# Designing a minibinder against a Nocardiopsis MarR regulator

The target is a MarR family transcriptional regulator from Nocardiopsis.

Target sequence: MIVSMAQDRASEPSEHPDPKLVAELGVIPRLEVYFRRIRTDMPEDVAAVFAEHGLTARHGGVLAQLAVVRSIAVGDLAERMAVSMPTASELAGDLRRAGLVVAEEDPDNRRRTLLSLATDYRPSVEALVAARAAPLRRAMERLTERDRAGFAAGLRAWAEELRDR

Starting binder: GLREEARRRARELARVLLRIKAGDPAAYFELDAAEQRLYRAYKRLQRAGRLDPELARRIRRLFFVAVFGLPYNPEGEREFERVIAEVLR

This is the structural model for those sequences.
């Protein structure tokens, strides 16, 4: 009896989302505070570049992607970040001008540009990314393999809904 | 104009940051969009050669707070208030 009314409310994308869903999503704002309000425990050299060049959280997202690869094509970066190609190119350009990112022609495809972290900054960017990821890493370590897979799938689905379209 | 738009977007981001500091959870869903609107306005001014040094400094400090926050201590609180006040003036 109650089941059918709850189902109807949960399926509507309207002004009144399911109260249970709202409660479950209530942690998101606290997670965003952590991701956006890094305190004074980050590497000073990277922070100084951000301050000097007016870099934003999305630029930080590019650095996070570059910290986990040797290099990446701009198109693949755009896909990973769920942003348009022009947006990814603009962010990468800002980071190049700030000295945090290097762009090189792909030796195997001269039409592609490969992005990587500037050598002098890679250790600091890796430390920044690791520090920002540590609470998530610790939380994931407490999950079973099944729950970890479900969590990762949920994060991917959420990221797709946040695409710049 | 471009300068007026950038100031408007800066005030929008500043207000989102104030709501976050006040504990309004809805503000976090607005943060990325507010930051992006200011970023684009800032880049338009920069490309047009119309980004004066004082406006640039205010906007860059606002971006820094949005990305990194400030220390949870009295000095950090005073710096937050200064950054916001310069924008909302």
């Amino acid at each position: 009896m109650i089941v059918s009314m709850a189902q109807d409310r949960a399926s509507e994308p309207s002004e009144h989302p399911d109260p249970k869903l709202v409660a479950e999503l209530g942690v998101i704002p606290r997670l965003e505070v952590y991701f956006r309000r890094i305190r004074t425990d980050m590497p000073e050299d990277v922070a100084a570049v951000f301050a000097e060049h007016g870099l934003t959280a999305r630029h930080g997202g590019v650095l996070a992607q570059l910290a986990v690869v040797r290099s990446i094509a701009v198109g693949d970066l755009a896909e990973r970040m769920a942003v348009s190609m022009p947006t990814a190119s603009e962010l990468a350009g800002d980071l190049r001008r700030a000295g945090l990112v290097v762009a090189e022609e792909d030796p195997d495809n001269r039409r592609r540009t490969l992005l990587s972290l500037a050598t002098d900054y890679r250790p600091s960017v890796e430390a920044l990314v690791a520090a920002r990821a540590a609470p998530l890493r610790r939380a994931m370590e407490r999950l079973t393999e099944r729950d970890r897979a479900g969590f990762a799938a949920g994060l991917r689905a959420w990221a797709e809904e946040l695409r710049d379209r | 104009g471009l300068r007026e738009e950038a100031r408007r977007r800066a005030r929008e981001l500043a207000r989102v940051l104030l709501r976050i500091k006040a504990g309004d959870p809805a503000a976090y869903f607005e943060l990325d969009a507010a930051e992006q609107r200011l970023y684009r306005a800032y880049k338009r001014l920069q490309r047009a050669g119309r980004l004066d040094p004082e406006l640039a400094r205010r906007i860059r400090r606002l971006f820094f707070v949005a990305v990194f926050g400030l220390p949870y201590n009295p000095e950090g609180e005073r710096e937050f208030e200064r950054v916001i006040a310069e924008v909302l003036r």

All structures and binding effects here are computed from models of the interface, not measured.

## Helices 2 and 3 and the adjoining loop

Binder E35 forms a salt bridge with target R36, rests against T56 and A57, and hydrogen-bonds to the A57 backbone, while binder F68 lies against target I38, M42 and F50. What does E35R/F68N do?

Predicted affinity falls sharply, and the model cannot place the binder reliably. Arginine may be repelled by target R36, and asparagine is a polar substitute in a greasy patch. Either could be responsible.

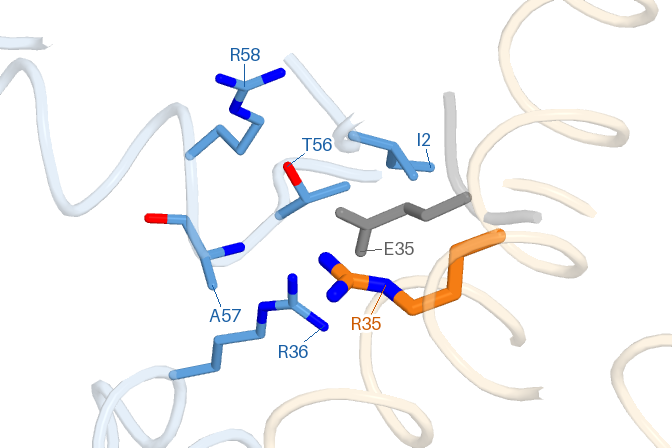
Close-up of E35R near target R36, T56, A57 and R58, with the old side chain gray, the new one orange and target residues blue. Each close-up shows one of several predicted models, with close polar atoms joined by dashes; the text follows the consensus of the predictions, so the two can differ.

Binder P25, Y28 and F29 all touch target P29, with Y28 also reaching V33 and F29 reaching I28. Binder A66 has no consistent partner. How does P25E/Y28F/F29Q/A66H fare?

The modelled interaction gets weaker. Binder E25 and Q29 find no lasting partners, F28 keeps only target V33, and H66 grazes target R36 and A57. Lost packing around target P29 may contribute, but no single mutation can be blamed.

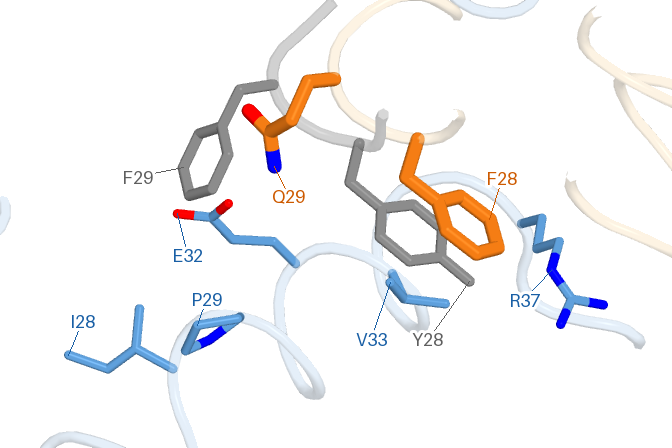
Close-up of Y28F and F29Q with target I28, P29, E32, V33 and R37.

In the loop after helix 3, binder Y72 leans on target R39. What follows from Y72K?

Predicted affinity increases, and this design replaces the start as the incumbent, the best so far. Lysine only brushes target R39, so the contacts do not explain the gain.

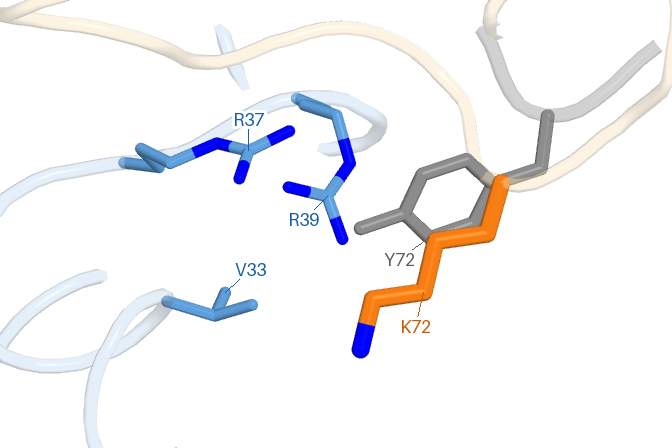
Close-up of Y72K with target V33, R37 and R39.

In the incumbent, binder E35 still contacts target T56 and the A57 backbone. Binder P25 and P71 graze target P29 and R39 respectively, and I20 in helix 1 has no regular partner. What is the effect of I20D/P25M/E35I/P71V?

It is predicted to destabilize the complex severely, leaving no dependable pose. Isoleucine cannot make glutamate's side-chain hydrogen bond, and aspartate at 20 might disturb the binder's own fold.

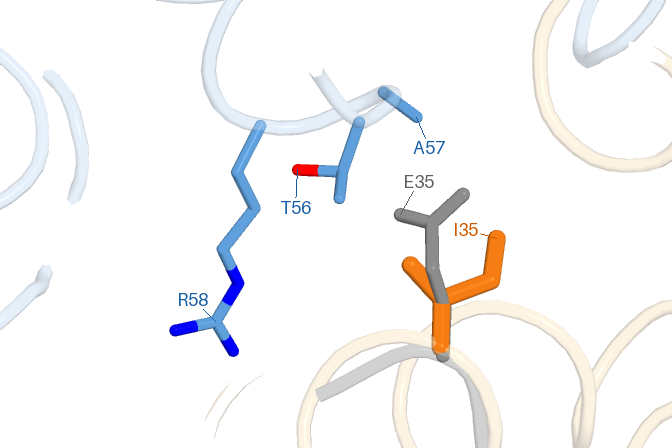
Close-up of E35I, laid onto the earlier design's pose, with target T56, A57 and R58.

Binder Y39 lies against target T56, H59 and E90 and hydrogen-bonds to D94, while binder V67 sits on target F50, T56 and A57. Binder P25 skims target P29, and A26 has no stable contact. What about P25V/A26I/Y39L/V67P?

Predicted affinity drops steeply, and the binder's placement becomes uncertain. Proline probably distorts helix 3, and leucine lacks tyrosine's hydroxyl, but their effects cannot be separated here.

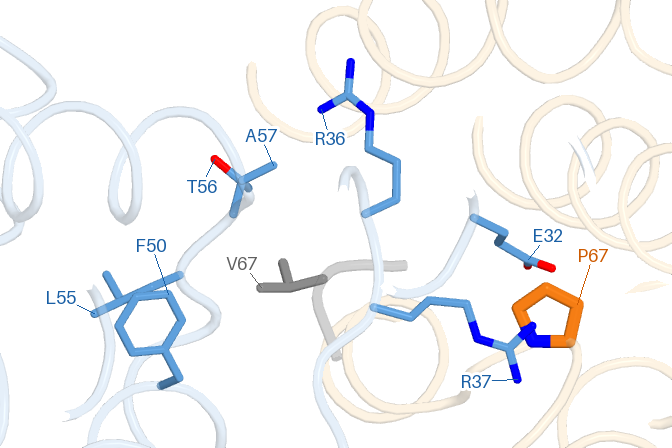
Close-up of V67P, laid onto the earlier design's pose, with target residues including F50, T56 and A57.

## Around the rim and across the center

Binder Y28 now just grazes target F35, and binder E79 in helix 4 makes no consistent target contact. Does Y28F/E79A change anything?

It is predicted to be neutral and is not kept. Binder F28 settles against target I28 and E32, while A79 remains without a partner. Neither the hydroxyl nor the acid appears essential.

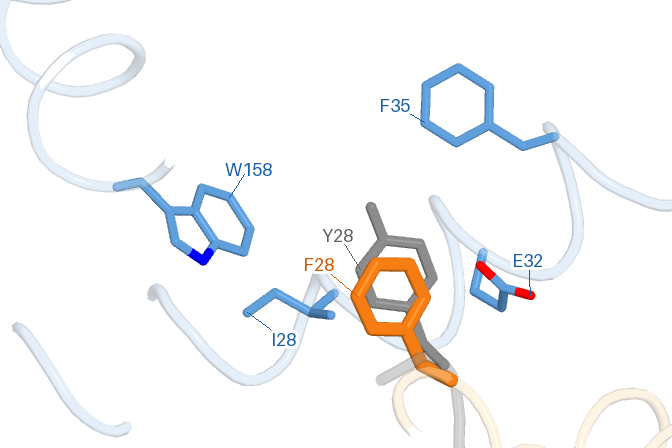
Close-up of Y28F with target I28, E32, F35 and W158.

Binder F63 covers target G54 and T56, while binder G69, P71 and K72 each lightly touch target R39. What comes of F63W/G69D/P71R/K72R?

The modelled interaction gets much weaker. Binder W63 keeps the same partners, and D69 gains a salt bridge to target R37 and a backbone hydrogen bond to I38. However, binder R71 and R72 sit near target R37 and R39 respectively, and binder E35 loses its hold on T56 and A57. Repulsion and that loss may outweigh the new bonds.

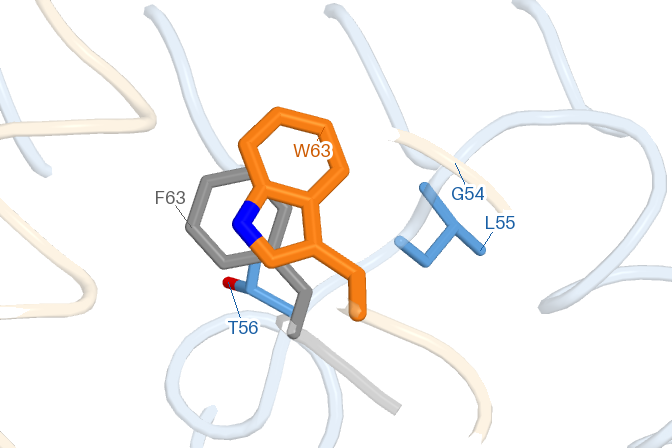
Close-up of F63W with target G54, L55 and T56.

Binder F68 rests on target M42 and F50. What happens with F68Y?

Predicted affinity is essentially unchanged, so the incumbent stays. Tyrosine only skims target I38, R39 and T40. Binder F64 picks up target F50, while binder Y39 loses T56. The gains and losses may roughly cancel.

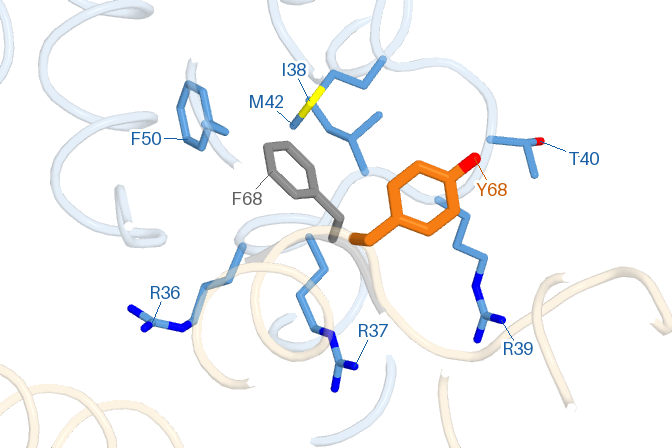
Close-up of F68Y with target I38, R39, T40, M42 and F50.

Binder P25 is in slight contact with target P29, and the backbone of binder L70 hydrogen-bonds to target R39. How does P25Y/L70Y compare?

The modelled interaction is about as strong as before, and the pair is set aside. Binder Y25 lies against target P29, but Y70 has no lasting contact, perhaps trading one small benefit for another.

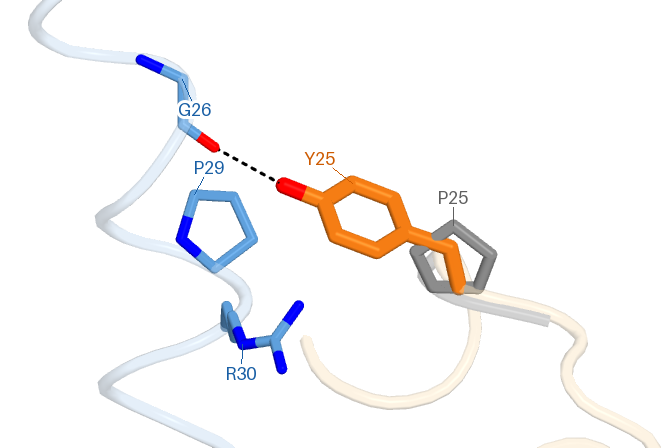
Close-up of P25Y, with the old binder laid onto the new pose, near target G26, P29 and R30.

Binder E35 meets target T56 and A57, and binder F68 meets M42 and F50. Where does E35Y/F68D lead?

It is predicted to be strongly deleterious, and no trustworthy pose emerges. Aspartate would put a charge against nonpolar side chains, and tyrosine may not reproduce glutamate's bond to the target backbone. All three variants replacing E35 fare very poorly, although each carries other mutations.

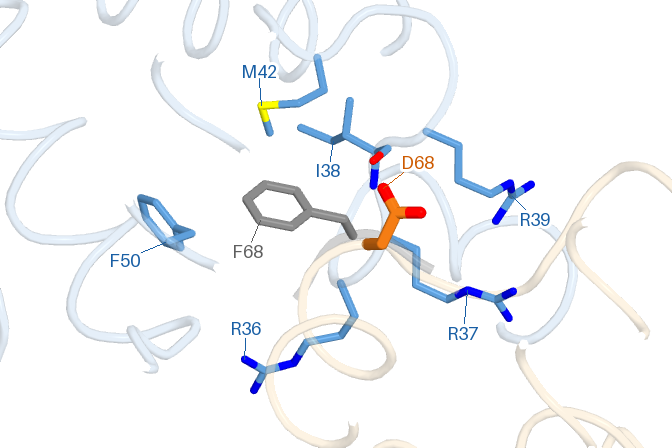
Close-up of F68D, laid onto the earlier design's pose, with target residues including I38, M42 and F50.

## The surface from target G54 to D94

Binder Y39 spans target T56, H59, E90 and D94, and binder R60 lies against target G54. What does Y39E/R60E do?

Predicted affinity decreases greatly, with no reliable placement of the binder. Glutamate at 39 would remove the ring and face the target acids E90 and D94, a plausible source of repulsion, though R60E may also contribute.

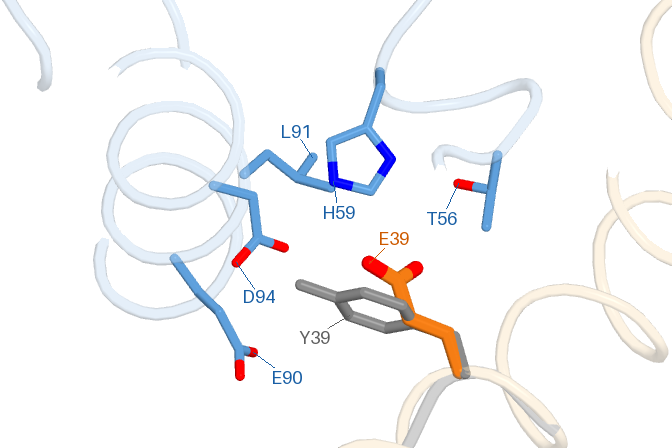
Close-up of Y39E, laid onto the earlier design's pose, with target T56, H59, E90, L91 and D94.

With binder Y39 in that same site and binder G69 brushing target R39, what is the result of Y39L/G69R?

The pair is predicted to destabilize the complex. Leucine only grazes target G54, T56, H59 and D94. Binder R69 makes a backbone hydrogen bond with target I38 but sits near the positive R39. Binder Q36 gains a hydrogen bond to target T56 and binder K43 a salt bridge to E90, while binder E35 loses T56 and A57. Leucine probably cannot replace tyrosine's reach and hydrogen bond.

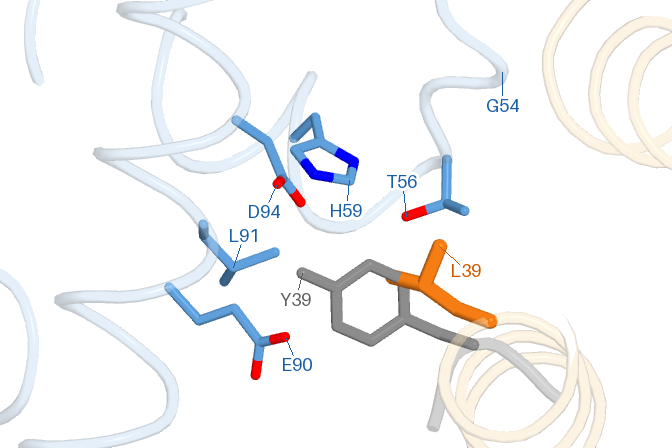
Close-up of Y39L with target G54, T56, H59, E90, L91 and D94.

Binder Q36 rests against target R58, and binder G69 is again close to target R39. How does Q36W/G69R turn out?

Predicted affinity rises, and both mutations join Y72K in the incumbent. Tryptophan keeps target R58 and adds T87, while binder R69 only skims target R37, I38 and R39. The broad ring may supply useful packing, though its effect is not isolated. Since G69R appears in both steps, the previous loss more likely comes from Y39L.

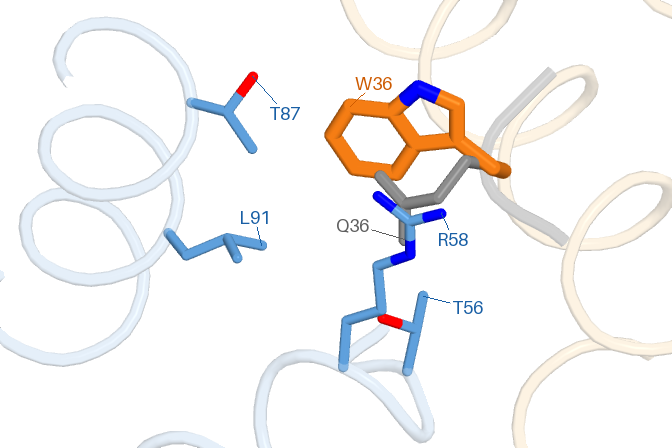
Close-up of Q36W with target T56, R58, T87 and L91.

## From target V33 to G54

Binder P25 grazes target P29, binder F29 lies on target E32, and binder F68 contacts target I38, M42 and F50. Binder L70 now has no consistent partner. What does P25E/F29H/F68V/L70G bring?

The combination is predicted to be beneficial and becomes the incumbent. Binder E25 forms a salt bridge with target R37, which binder Y28 now also touches. Binder H29 lies against target V33 and R36, hydrogen-bonding to the latter. Binder V68 fits against target M42, A47 and F50, and G70 brushes R39. Meanwhile, binder E35 loses target T56 and binder F64 loses A47.

Better pairing with the target's arginines may help, but the credit belongs to the set. P25E found no partner in the second step, so its role seems to depend on its neighbors.

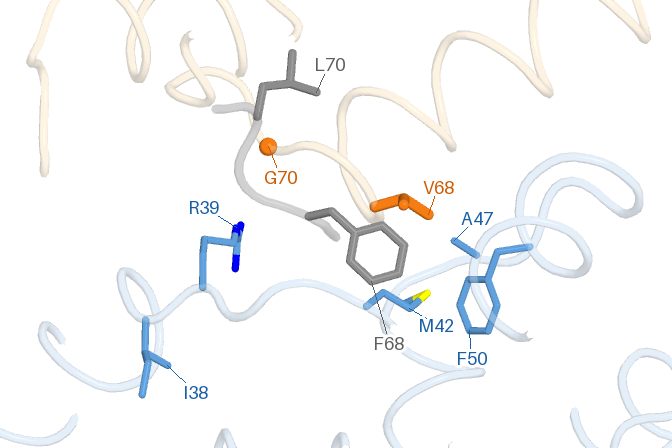
Close-up of F68V and L70G with target I38, R39, M42, A47 and F50.

Binder R60 now lies along target H53 and G54. What does R60E do alone?

Predicted affinity falls, so arginine stays. Glutamate keeps target G54 but loses H53. Its shorter reach may explain this, and its charge may suit the nearby target E52 poorly.

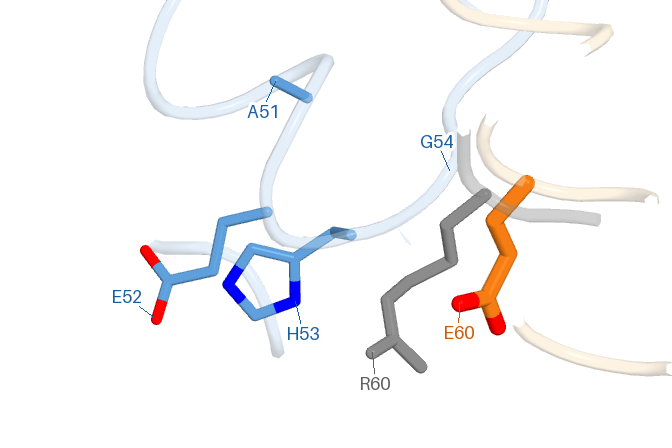
Close-up of R60E with target A51, E52, H53 and G54.

## The whole interface

The best design carries P25E/F29H/Q36W/F68V/G69R/L70G/Y72K. Its interface is modelled with confidence, and its predicted affinity is far higher than the start's.

Final binder: GLREEARRRARELARVLLRIKAGDEAAYHELDAAEWRLYRAYKRLQRAGRLDPELARRIRRLFFVAVVRGPKNPEGEREFERVIAEVLR

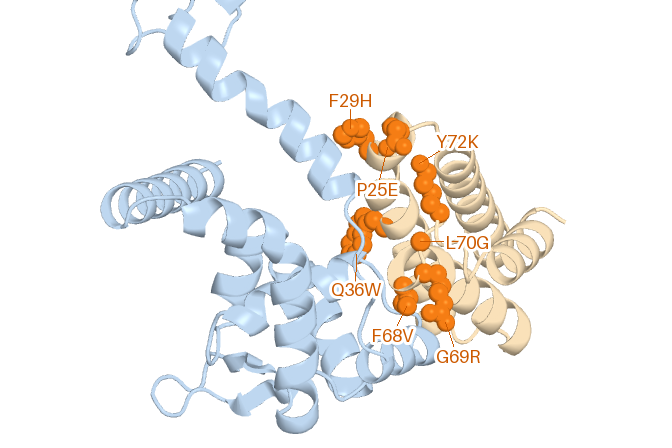
The whole final complex, with the target pale blue, the binder pale orange and side chains that differ from the start as orange spheres.

What do the predictions favor against this target? On binder helix 2, they favor glutamate at 35 for the target's A57 backbone, tyrosine at 39 to pack and hydrogen-bond near H59 and D94, and a broad ring at 36 over R58, T87 and L91. Complementary charges surround this center: binder E25 and D32 pair with target R37 and R58, while binder K43 and R47 pair with target D94 and E90. Binder H29 adds a hydrogen bond to target R36. Several of these residues are never varied, and none is tested alone.

On helix 3, the predictions favor arginine over glutamate at 60, and nonpolar side chains at 63, 64, 67 and 68 to cover target M42, A47, F50, A51, G54 and T56. Position 68 need not be large, since valine serves in the best design.

The changes to avoid, mostly inferred from combined mutations, are replacing binder E35 or Y39, putting asparagine or aspartate at 68, placing proline within helix 3, and crowding arginines at 71 and 72 against target R37 and R39.